Changing the interface of a minibinder against a thioredoxin-like protein

The starting design is a minibinder of 63 residues with three helices, and the prediction finds no reliable way to seat it on its target, a spermatogenesis-associated protein 20-like TRX domain-containing protein from Aquificota. Every structure and effect on binding described here is a computational prediction, not a measurement.

Target sequence: MRSVVVFLLLVFSISYGDVKWYGLNDGFKKAQKEKKLVMIYIYSPKCHYCKEMDATTFKDKKVQDTINRYFVPIKVRKCSEDGMFVRAEYGYLGTPTFHFITPTGEKIKSIFGAWPKEDFLKILKYFYSGAYKTKPMTEYFMEEQ

Starting design: EFSEELLEKFLEKLSELLDDITEEDIDFFKSMFLMFEENGGSENGFTFDELVFFFMRPFIKRR

Predicted starting complex, target first:
Amino acid sequence: MRSVVVFLLLVFSISYGDVKWYGLNDGFKKAQKEKKLVMIYIYSPKCHYCKEMDATTFKDKKVQDTINRYFVPIKVRKCSEDGMFVRAEYGYLGTPTFHFITPTGEKIKSIFGAWPKEDFLKILKYFYSGAYKTKPMTEYFMEEQ
Amino acid sequence: EFSEELLEKFLEKLSELLDDITEEDIDFFKSMFLMFEENGGSENGFTFDELVFFFMRPFIKRR
Repeated sequence: MRSVVVFLLLVFSISYGDVKWYGLNDGFKKAQKEKKLVMIYIYSPKCHYCKEMDATTFKDKKVQDTINRYFVPIKVRKCSEDGMFVRAEYGYLGTPTFHFITPTGEKIKSIFGAWPKEDFLKILKYFYSGAYKTKPMTEYFMEEQ
Repeated sequence: EFSEELLEKFLEKLSELLDDITEEDIDFFKSMFLMFEENGGSENGFTFDELVFFFMRPFIKRR
């Protein structure tokens, strides 16, 4: 009986996992079906700041859980066909670029640059809380300090 | 000029949001703004608020 209980507890303890990145088309299909916001991450294999985020911020369990719970995360390589499409459709300043988008494909807001986990969690909350509907991100970020 | 006007609006907004901006901070903002202009400026698809938020980044990280 103790061995069964230990297995059940271990199963519950592995509920966290890596960010579940989607391709562009599959991600938007999922977002539309589930009525979730989309987060597009434009990256490049040679981008130092992308590597930094991939190894730090996107490995944080709270960041992973928040993204997977409230968003459909889409990862596109800058110079791919999908990457060039999203850059033209939503804008681009360099890598990393993040676009937060409605389930129907309308851009809410873009974020440029690498962010540590604490700041990125606040960025995510700005969107999933609905604060973006009433308040600029700059004011939101300063008020919740 | 549009670029100078936009820079002035950025500096004004940053002064409203941030305390203790130094002369070195202003020089940093001007350098970043110049880099932004060299990489497409207003044609990059970013709004004023999005650009202000990007320029705030070093001050957020220092906390």

Each trial mutates the parent sequence, meaning the best binder so far, and is compared with it. Mutated positions always belong to the binder.

Trial 1 changes K to M at position 61, in helix 3, and R to H at position 63, at the end of the chain. Neither original residue has a known partner on the target. The pair is predicted to leave binding about the same and is not kept. Removing these positive charges does not settle where the binder sits.

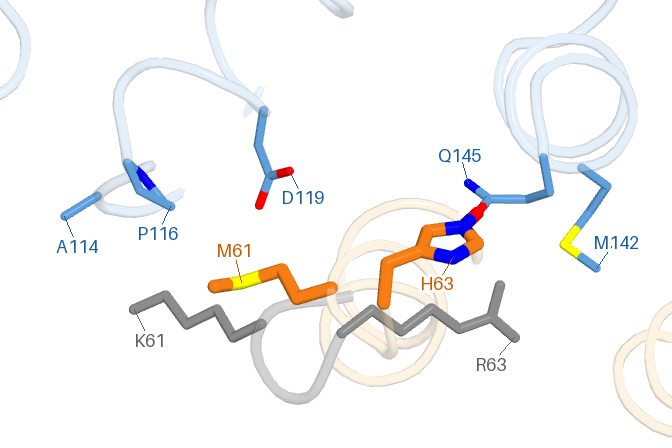
K to M at position 61 and R to H at position 63, with old side chains gray, new ones orange, and target residues including P116, D119 and M142 blue. Each close-up shows one of several predicted models, with close polar atoms joined by dashes; a bond that most other predictions lack is treated as absent in the text.

Trial 2 changes F to L at position 46, in the loop before helix 3, and F to Y at position 53, within that helix. Neither phenylalanine has defined target contacts. These mutations are predicted to impair binding. The variant also lacks a dependable placement, so contacts cannot explain the result.

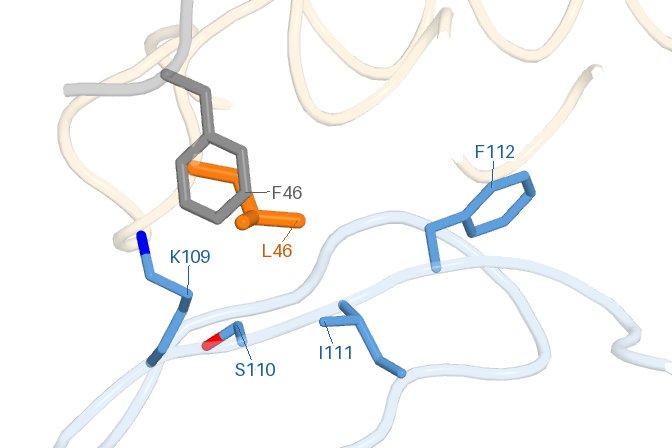
F to L at position 46 near target K109, S110, I111 and F112, with the old binder laid onto the new pose.

In trial 3, the mutations are E to N at position 50 and F to W at position 53, both at helix 3 sites with no established partners. Binding is predicted to be impaired. The helix loses a charge and gains a larger ring, but with its placement still uncertain, neither can be blamed.

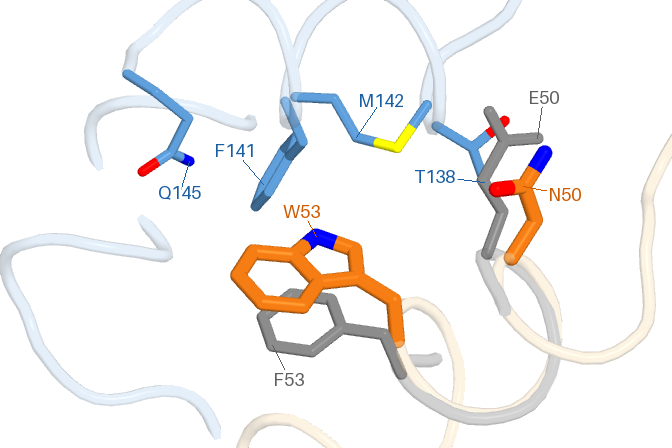
E to N at position 50 and F to W at position 53, with target T138, F141, M142 and Q145.

Trial 4 changes L to F at position 51 and R to F at position 57, again in helix 3 and without known contacts. This combination is also predicted to impair binding. The added aromatic surface produces no well-defined interface, and the starting design remains the parent sequence.

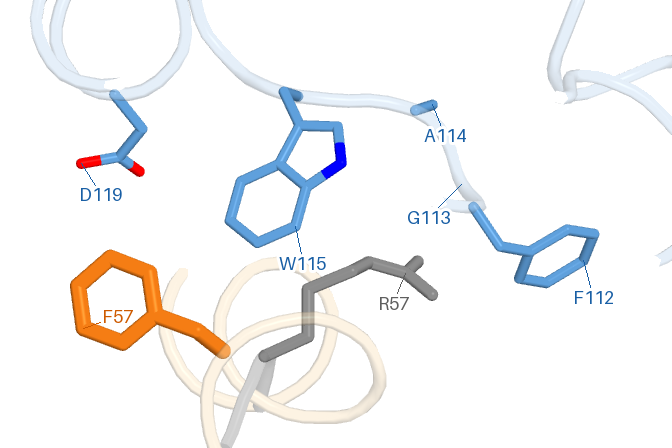
R to F at position 57, with target F112, G113, A114, W115 and D119.

Trial 5 shrinks two helix 3 side chains whose partners are undetermined, F to T at position 54 and I to V at position 60. Predicted binding is essentially unchanged, and the mutations are set aside. The binder's location remains unresolved.

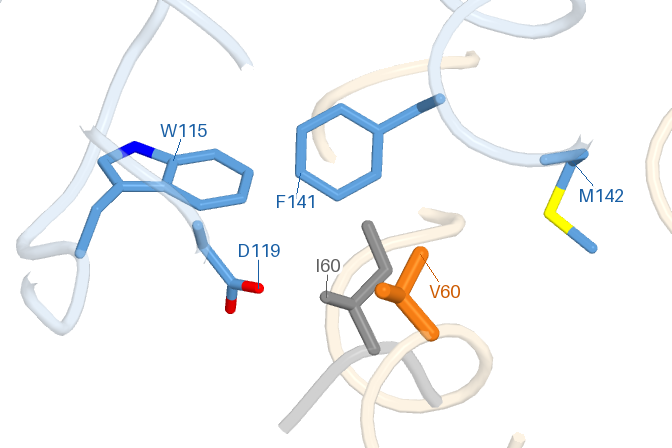
I to V at position 60, with target W115, D119, F141 and M142.

Trial 6 changes F to M at position 53 and R to H at position 57, one helical turn apart and so far without assigned contacts. Together they are predicted to improve binding, and the variant becomes the parent sequence. The binder now has a definite placement. Its M53 nestles against target W115, I123, M137, T138 and F141, while its H57 rests on target G113 and W115 and hydrogen bonds to the backbone of A114. Flexible methionine may fit this largely hydrophobic pocket better than a rigid ring, and histidine may suit its rim, though their contributions are not separated.

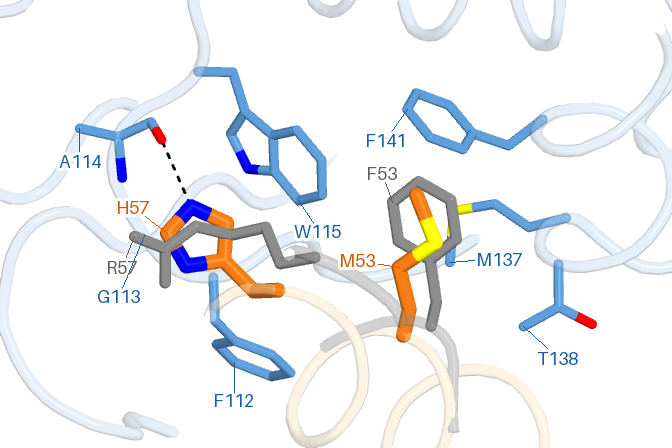
F to M at position 53 and R to H at position 57, with target G113, A114, W115, M137, T138 and F141.

Trial 7 changes L to K at position 17, in helix 1, and F to I at position 36, in helix 2. The leucine touches target T138 and M142, and the phenylalanine touches target L93. The pair is predicted to impair binding severely, and the binder can no longer be placed reliably. A charge beside a methionine, a shorter reach toward target L93, or both may be responsible.

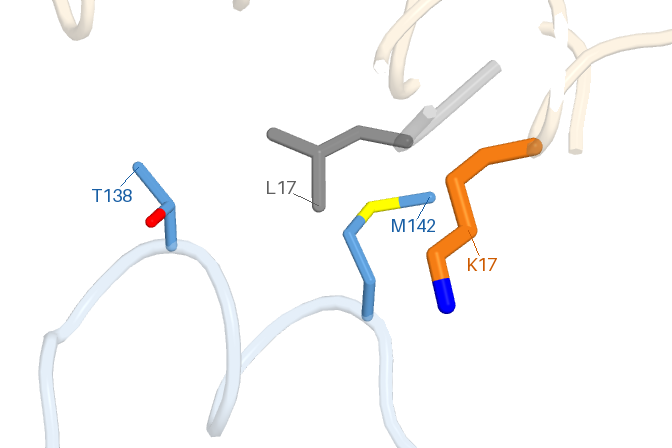
L to K at position 17 near target T138 and M142, with the variant laid onto the parent's pose.

Trial 8 changes F to Y at position 54, which lies against target L93 and F112, and M to L at position 56, which meets target M142. Little difference in binding is predicted, so the parent sequence stays. Both new residues retain these partners, as is plausible for conservative replacements. Elsewhere, binder K13 loses its salt bridge to target E139, and binder L17 loses touch with target T138.

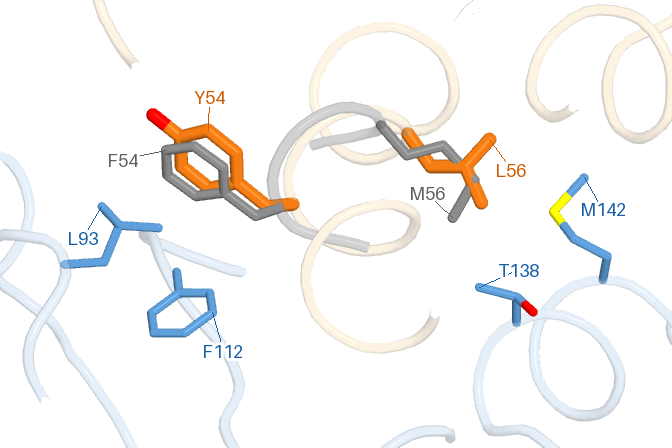
F to Y at position 54 and M to L at position 56, with target L93, F112, T138 and M142.

In trial 9, the mutations are F to I at position 46 and D to L at position 49. The phenylalanine sits among target G91, Y92, L93, S110 and F112. The aspartate forms a salt bridge with target K109, touches P136 and M137, and hydrogen bonds to T138 and to the backbone of M137 and T138. A large impairment of binding is predicted, and the defined placement disappears. Leucine cannot make those polar interactions, and isoleucine probably fills the ring's site poorly.

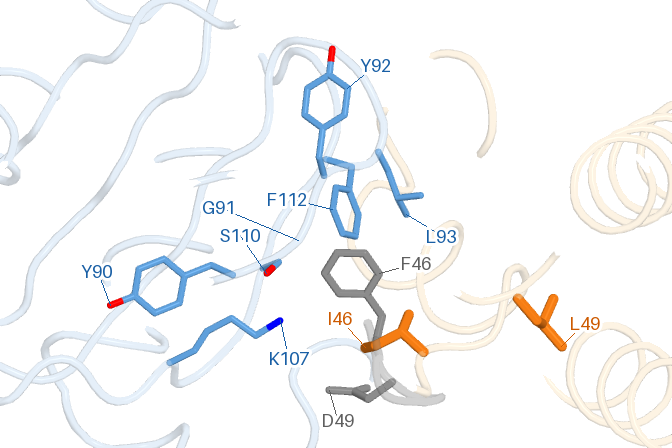
F to I at position 46 and D to L at position 49 near target Y92, L93, S110 and F112, with the variant laid onto the parent's pose.

Trial 10 changes V to E at position 52, which touches target T138, and M to V at position 53, in the pocket lined by target W115 and F141. The mutations are predicted to impair binding greatly, leaving no trustworthy interface. Valine may be too short for the pocket, and glutamate may bring a charge to a partly buried site.

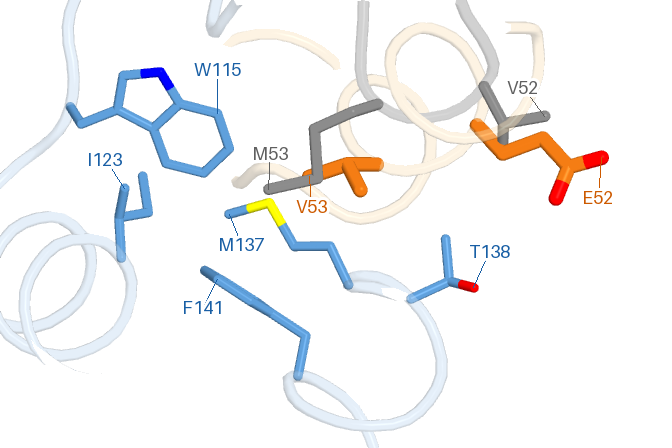
V to E at position 52 and M to V at position 53, with target W115, I123, M137, T138 and F141.

Trial 11 changes N to Q at position 44, a loop site with no consistent target contact, and M to L at position 56, beside target M142. Binding is predicted to improve, and both mutations enter the parent sequence. Binder Q44 hydrogen bonds to the backbone of target Y92, and binder L56 still meets M142. The same helix 1 contacts lapse as in trial 8. Since that trial included L56 without a gain, glutamine's longer reach is the likelier explanation, although it is never tested alone.

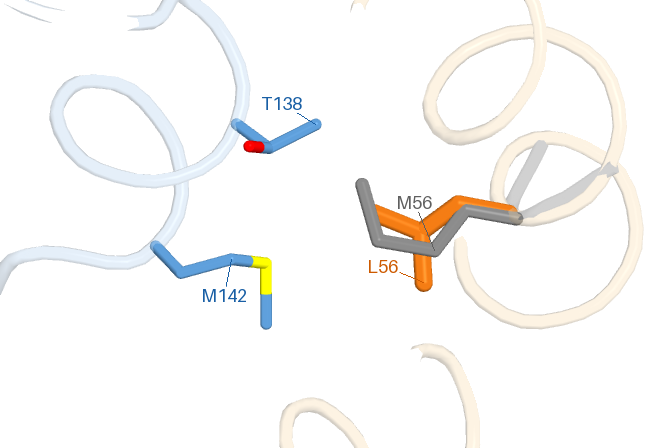
M to L at position 56, with target T138 and M142.

Trial 12 changes M to F at position 53 and K to E at position 61. The methionine contacts target W115, M137, T138 and F141, and the lysine forms a salt bridge with target E52. The pair is predicted to impair binding sharply. Binder F53 keeps the pocket contacts and adds target I111 and I123, but binder H57 loses target G113, and binder E61 only grazes target A114. The ring may displace neighboring side chains, and the reversed charge may repel target E52. More contacts at one position need not make a better design.

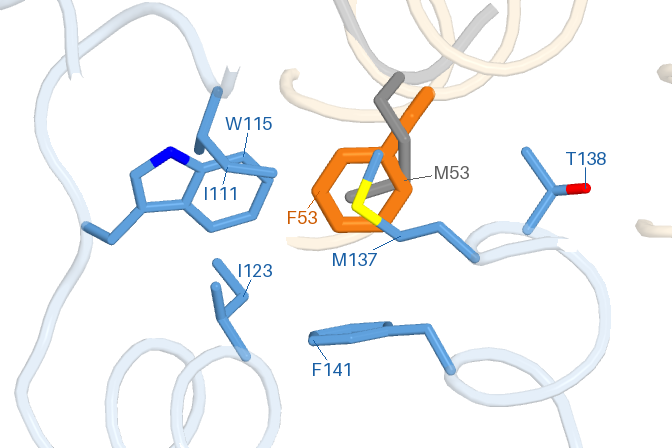
M to F at position 53, with target I111, W115, I123, M137, T138 and F141.

Trial 13 changes F to I at position 36 and F to T at position 54. Both rings lean on target L93, and the second also meets target F112. The prediction is impaired binding. Binder I36 has no lasting target contact and T54 merely brushes target F112, although binder D49 gains a close contact with target T138. The smaller side chains probably leave this hydrophobic patch poorly covered.

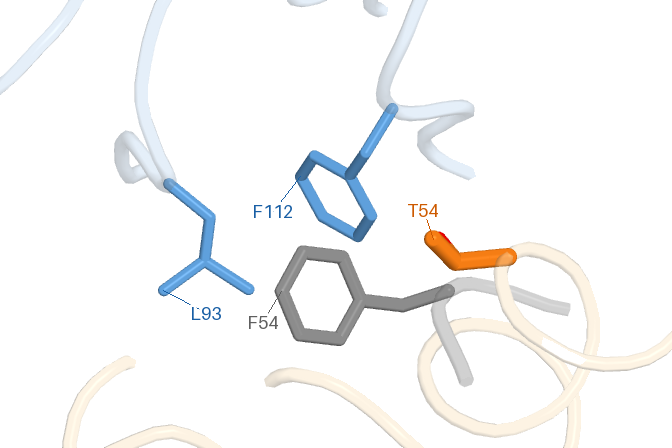
F to T at position 54, with target L93 and F112.

In trial 14, the mutations are F to Y at position 46, in the site around target Y92 and F112, and L to M at position 56, next to target M142. They are predicted to impair binding severely, and the placement becomes uncertain. Methionine at position 56 is compatible with this interface in trial 6, so suspicion falls on the tyrosine hydroxyl, which may lack room or a hydrogen bond partner.

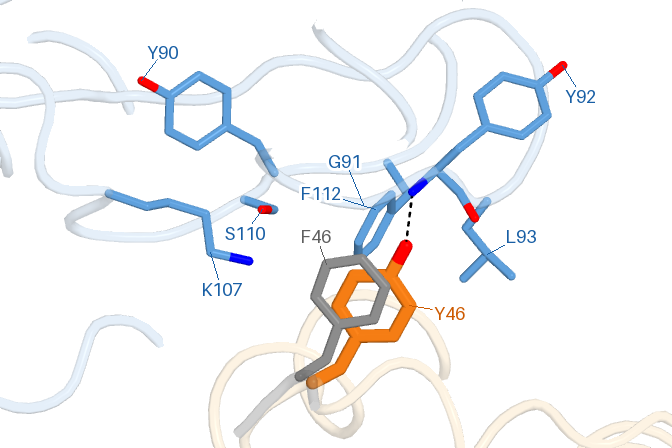
F to Y at position 46, with target G91, Y92, L93, S110 and F112.

Trial 15 changes M to Y at position 53 and H to V at position 57. The methionine occupies its pocket, and the histidine lies over target G113, A114 and W115, bonded to the A114 backbone. Binding is predicted to be greatly impaired, with no clear seating for the binder. Tyrosine may be too bulky or polar for the pocket, and a valine side chain cannot supply the hydrogen bond.

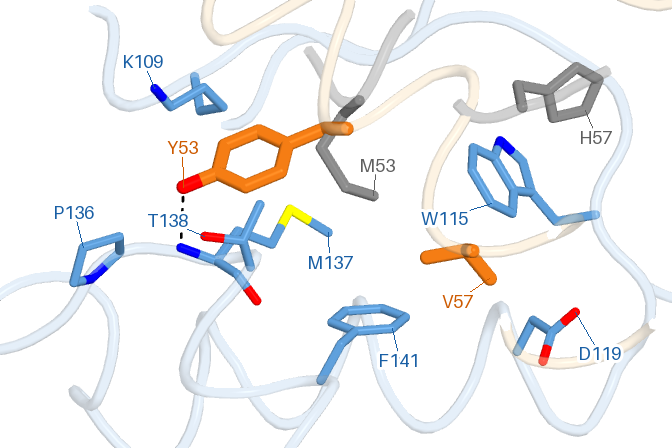
M to Y at position 53 and H to V at position 57, with target W115, D119, M137, T138 and F141.

Trial 16 changes F to E at position 2, a helix 1 site with no regular target contact, and K to M at position 61, where the lysine pairs with target E52. The combination is predicted to improve binding and is carried forward. Binder E2 finds no steady partner, while binder M61 lies against target W115 and P116. This nonpolar contact may be worth more than an exposed salt bridge, though position 2 could contribute indirectly. The same methionine brings no gain in trial 1, perhaps because the helix there has no settled position.

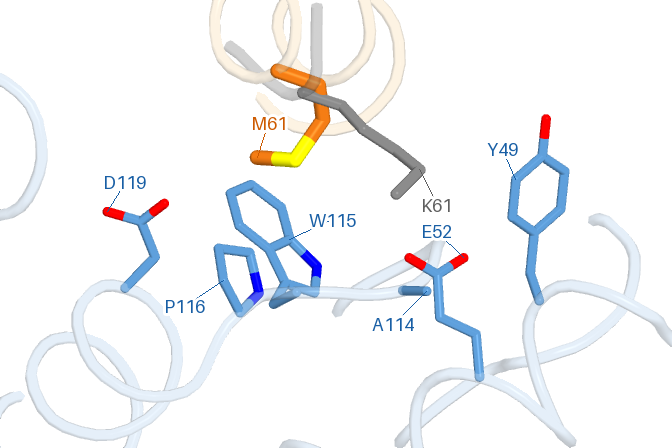
K to M at position 61, with target Y49, E52, W115 and P116.

Trial 17 changes K to Y at position 13, in helix 1, and T to D at position 47, in the loop. Neither residue consistently touches the target in the parent sequence. The pair is predicted to impair binding strongly. Binder Y13 skims target T138 and binder D47 forms a salt bridge with target K109, while binder L56 loses target M142. That loss may matter, as may crowding of negative charge near binder D49 and E50, but the contacts do not clearly explain so large an effect.

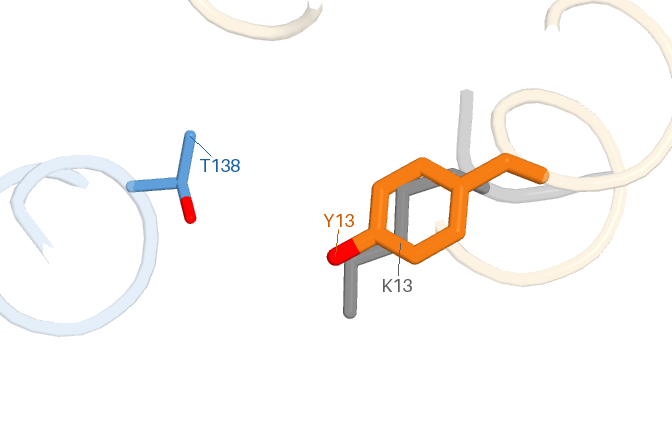
K to Y at position 13, with target T138.

Trial 18 changes F to M at position 36, which touches target L93, and F to Q at position 46, which touches target G91, Y92, L93, S110 and F112. Severely impaired binding is predicted, and no reliable arrangement remains. Polar glutamine is probably a poor substitute for the ring, although the mutation at position 36 may share the cost.

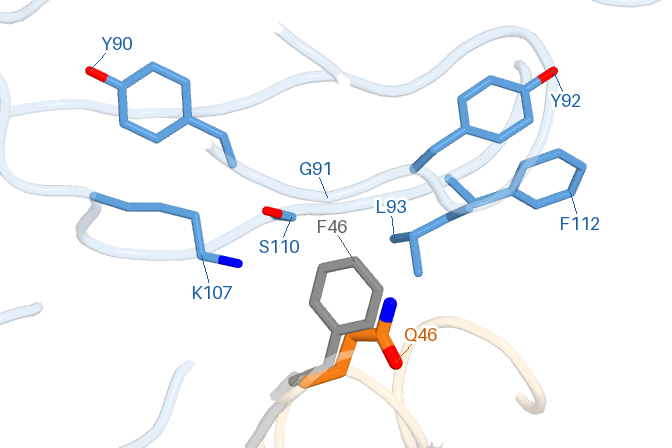
F to Q at position 46, with target G91, Y92, L93, S110 and F112.

Trial 19 changes E to A at position 50 and I to V at position 60. The glutamate forms a salt bridge with target K107, lies along K109 and hydrogen bonds to the S110 backbone, and the isoleucine touches target F141 and M142. These mutations are predicted to impair binding greatly, and the binder loses its defined position. Removing the glutamate's polar interactions is a likely cause. Valine may also contribute, since the neutral result in trial 5 comes from a binder with no defined interface to lose.

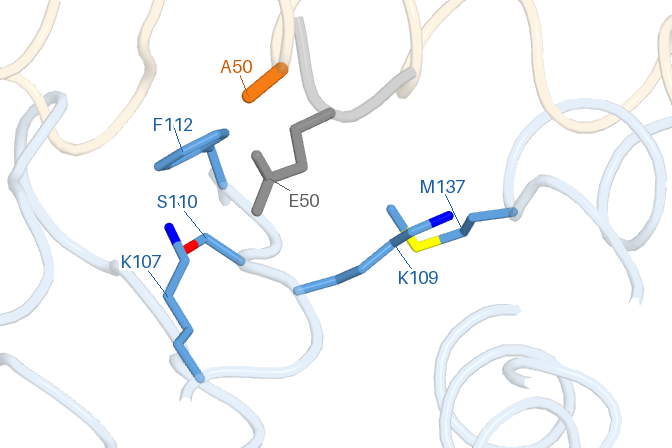
E to A at position 50 near target K107, K109 and S110, with the variant laid onto the parent's pose.

The best design is the one from trial 16: EESEELLEKFLEKLSELLDDITEEDIDFFKSMFLMFEENGGSEQGFTFDELVMFFLHPFIMRR

It carries F to E at position 2, N to Q at position 44, F to M at position 53, M to L at position 56, R to H at position 57 and K to M at position 61. Together these are predicted to improve binding greatly over the start, and the interface is modelled with confidence.

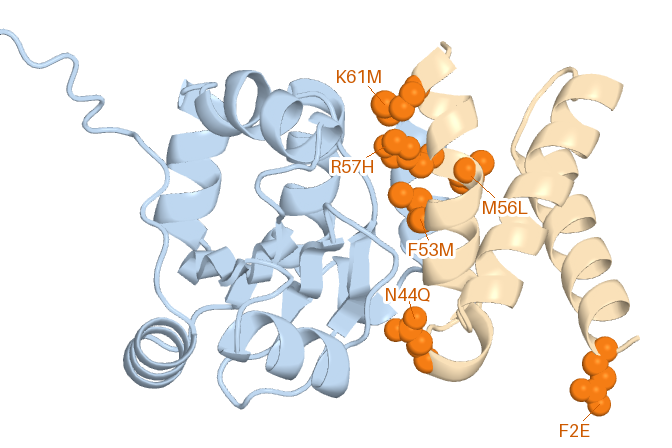
The whole final complex, with the target pale blue, the binder pale orange and side chains that differ from the start as orange spheres.

Against this target, the predictions favor an interface carried by helix 3 and the loop before it. They favor methionine at binder position 53, in the pocket formed by target W115, M137, T138 and F141, with histidine at position 57 reaching the target A114 backbone. Nonpolar side chains surround this center, with binder V52, L17, L56 and I60 covering the target surface from T138 to M142, and binder M61 on target W115 and P116. The patch around target L93 and F112 is best served by phenylalanine at binder position 46 and aromatic rings at positions 36 and 54, with tyrosine apparently tolerated at 54. Acidic residues at binder positions 49 and 50 pair with target K109 and K107 and, like glutamine at position 44, hydrogen bond to the target's backbone.

Because the mutations come in pairs, each preference is an inference. With that caution, the predictions argue against replacing binder F46, even with tyrosine, against an aromatic ring or valine at position 53, and against removing the acids at positions 49 and 50. They also disfavor trimming the rings that cover target L93 and placing charges at the binder's nonpolar contact positions 17 and 52.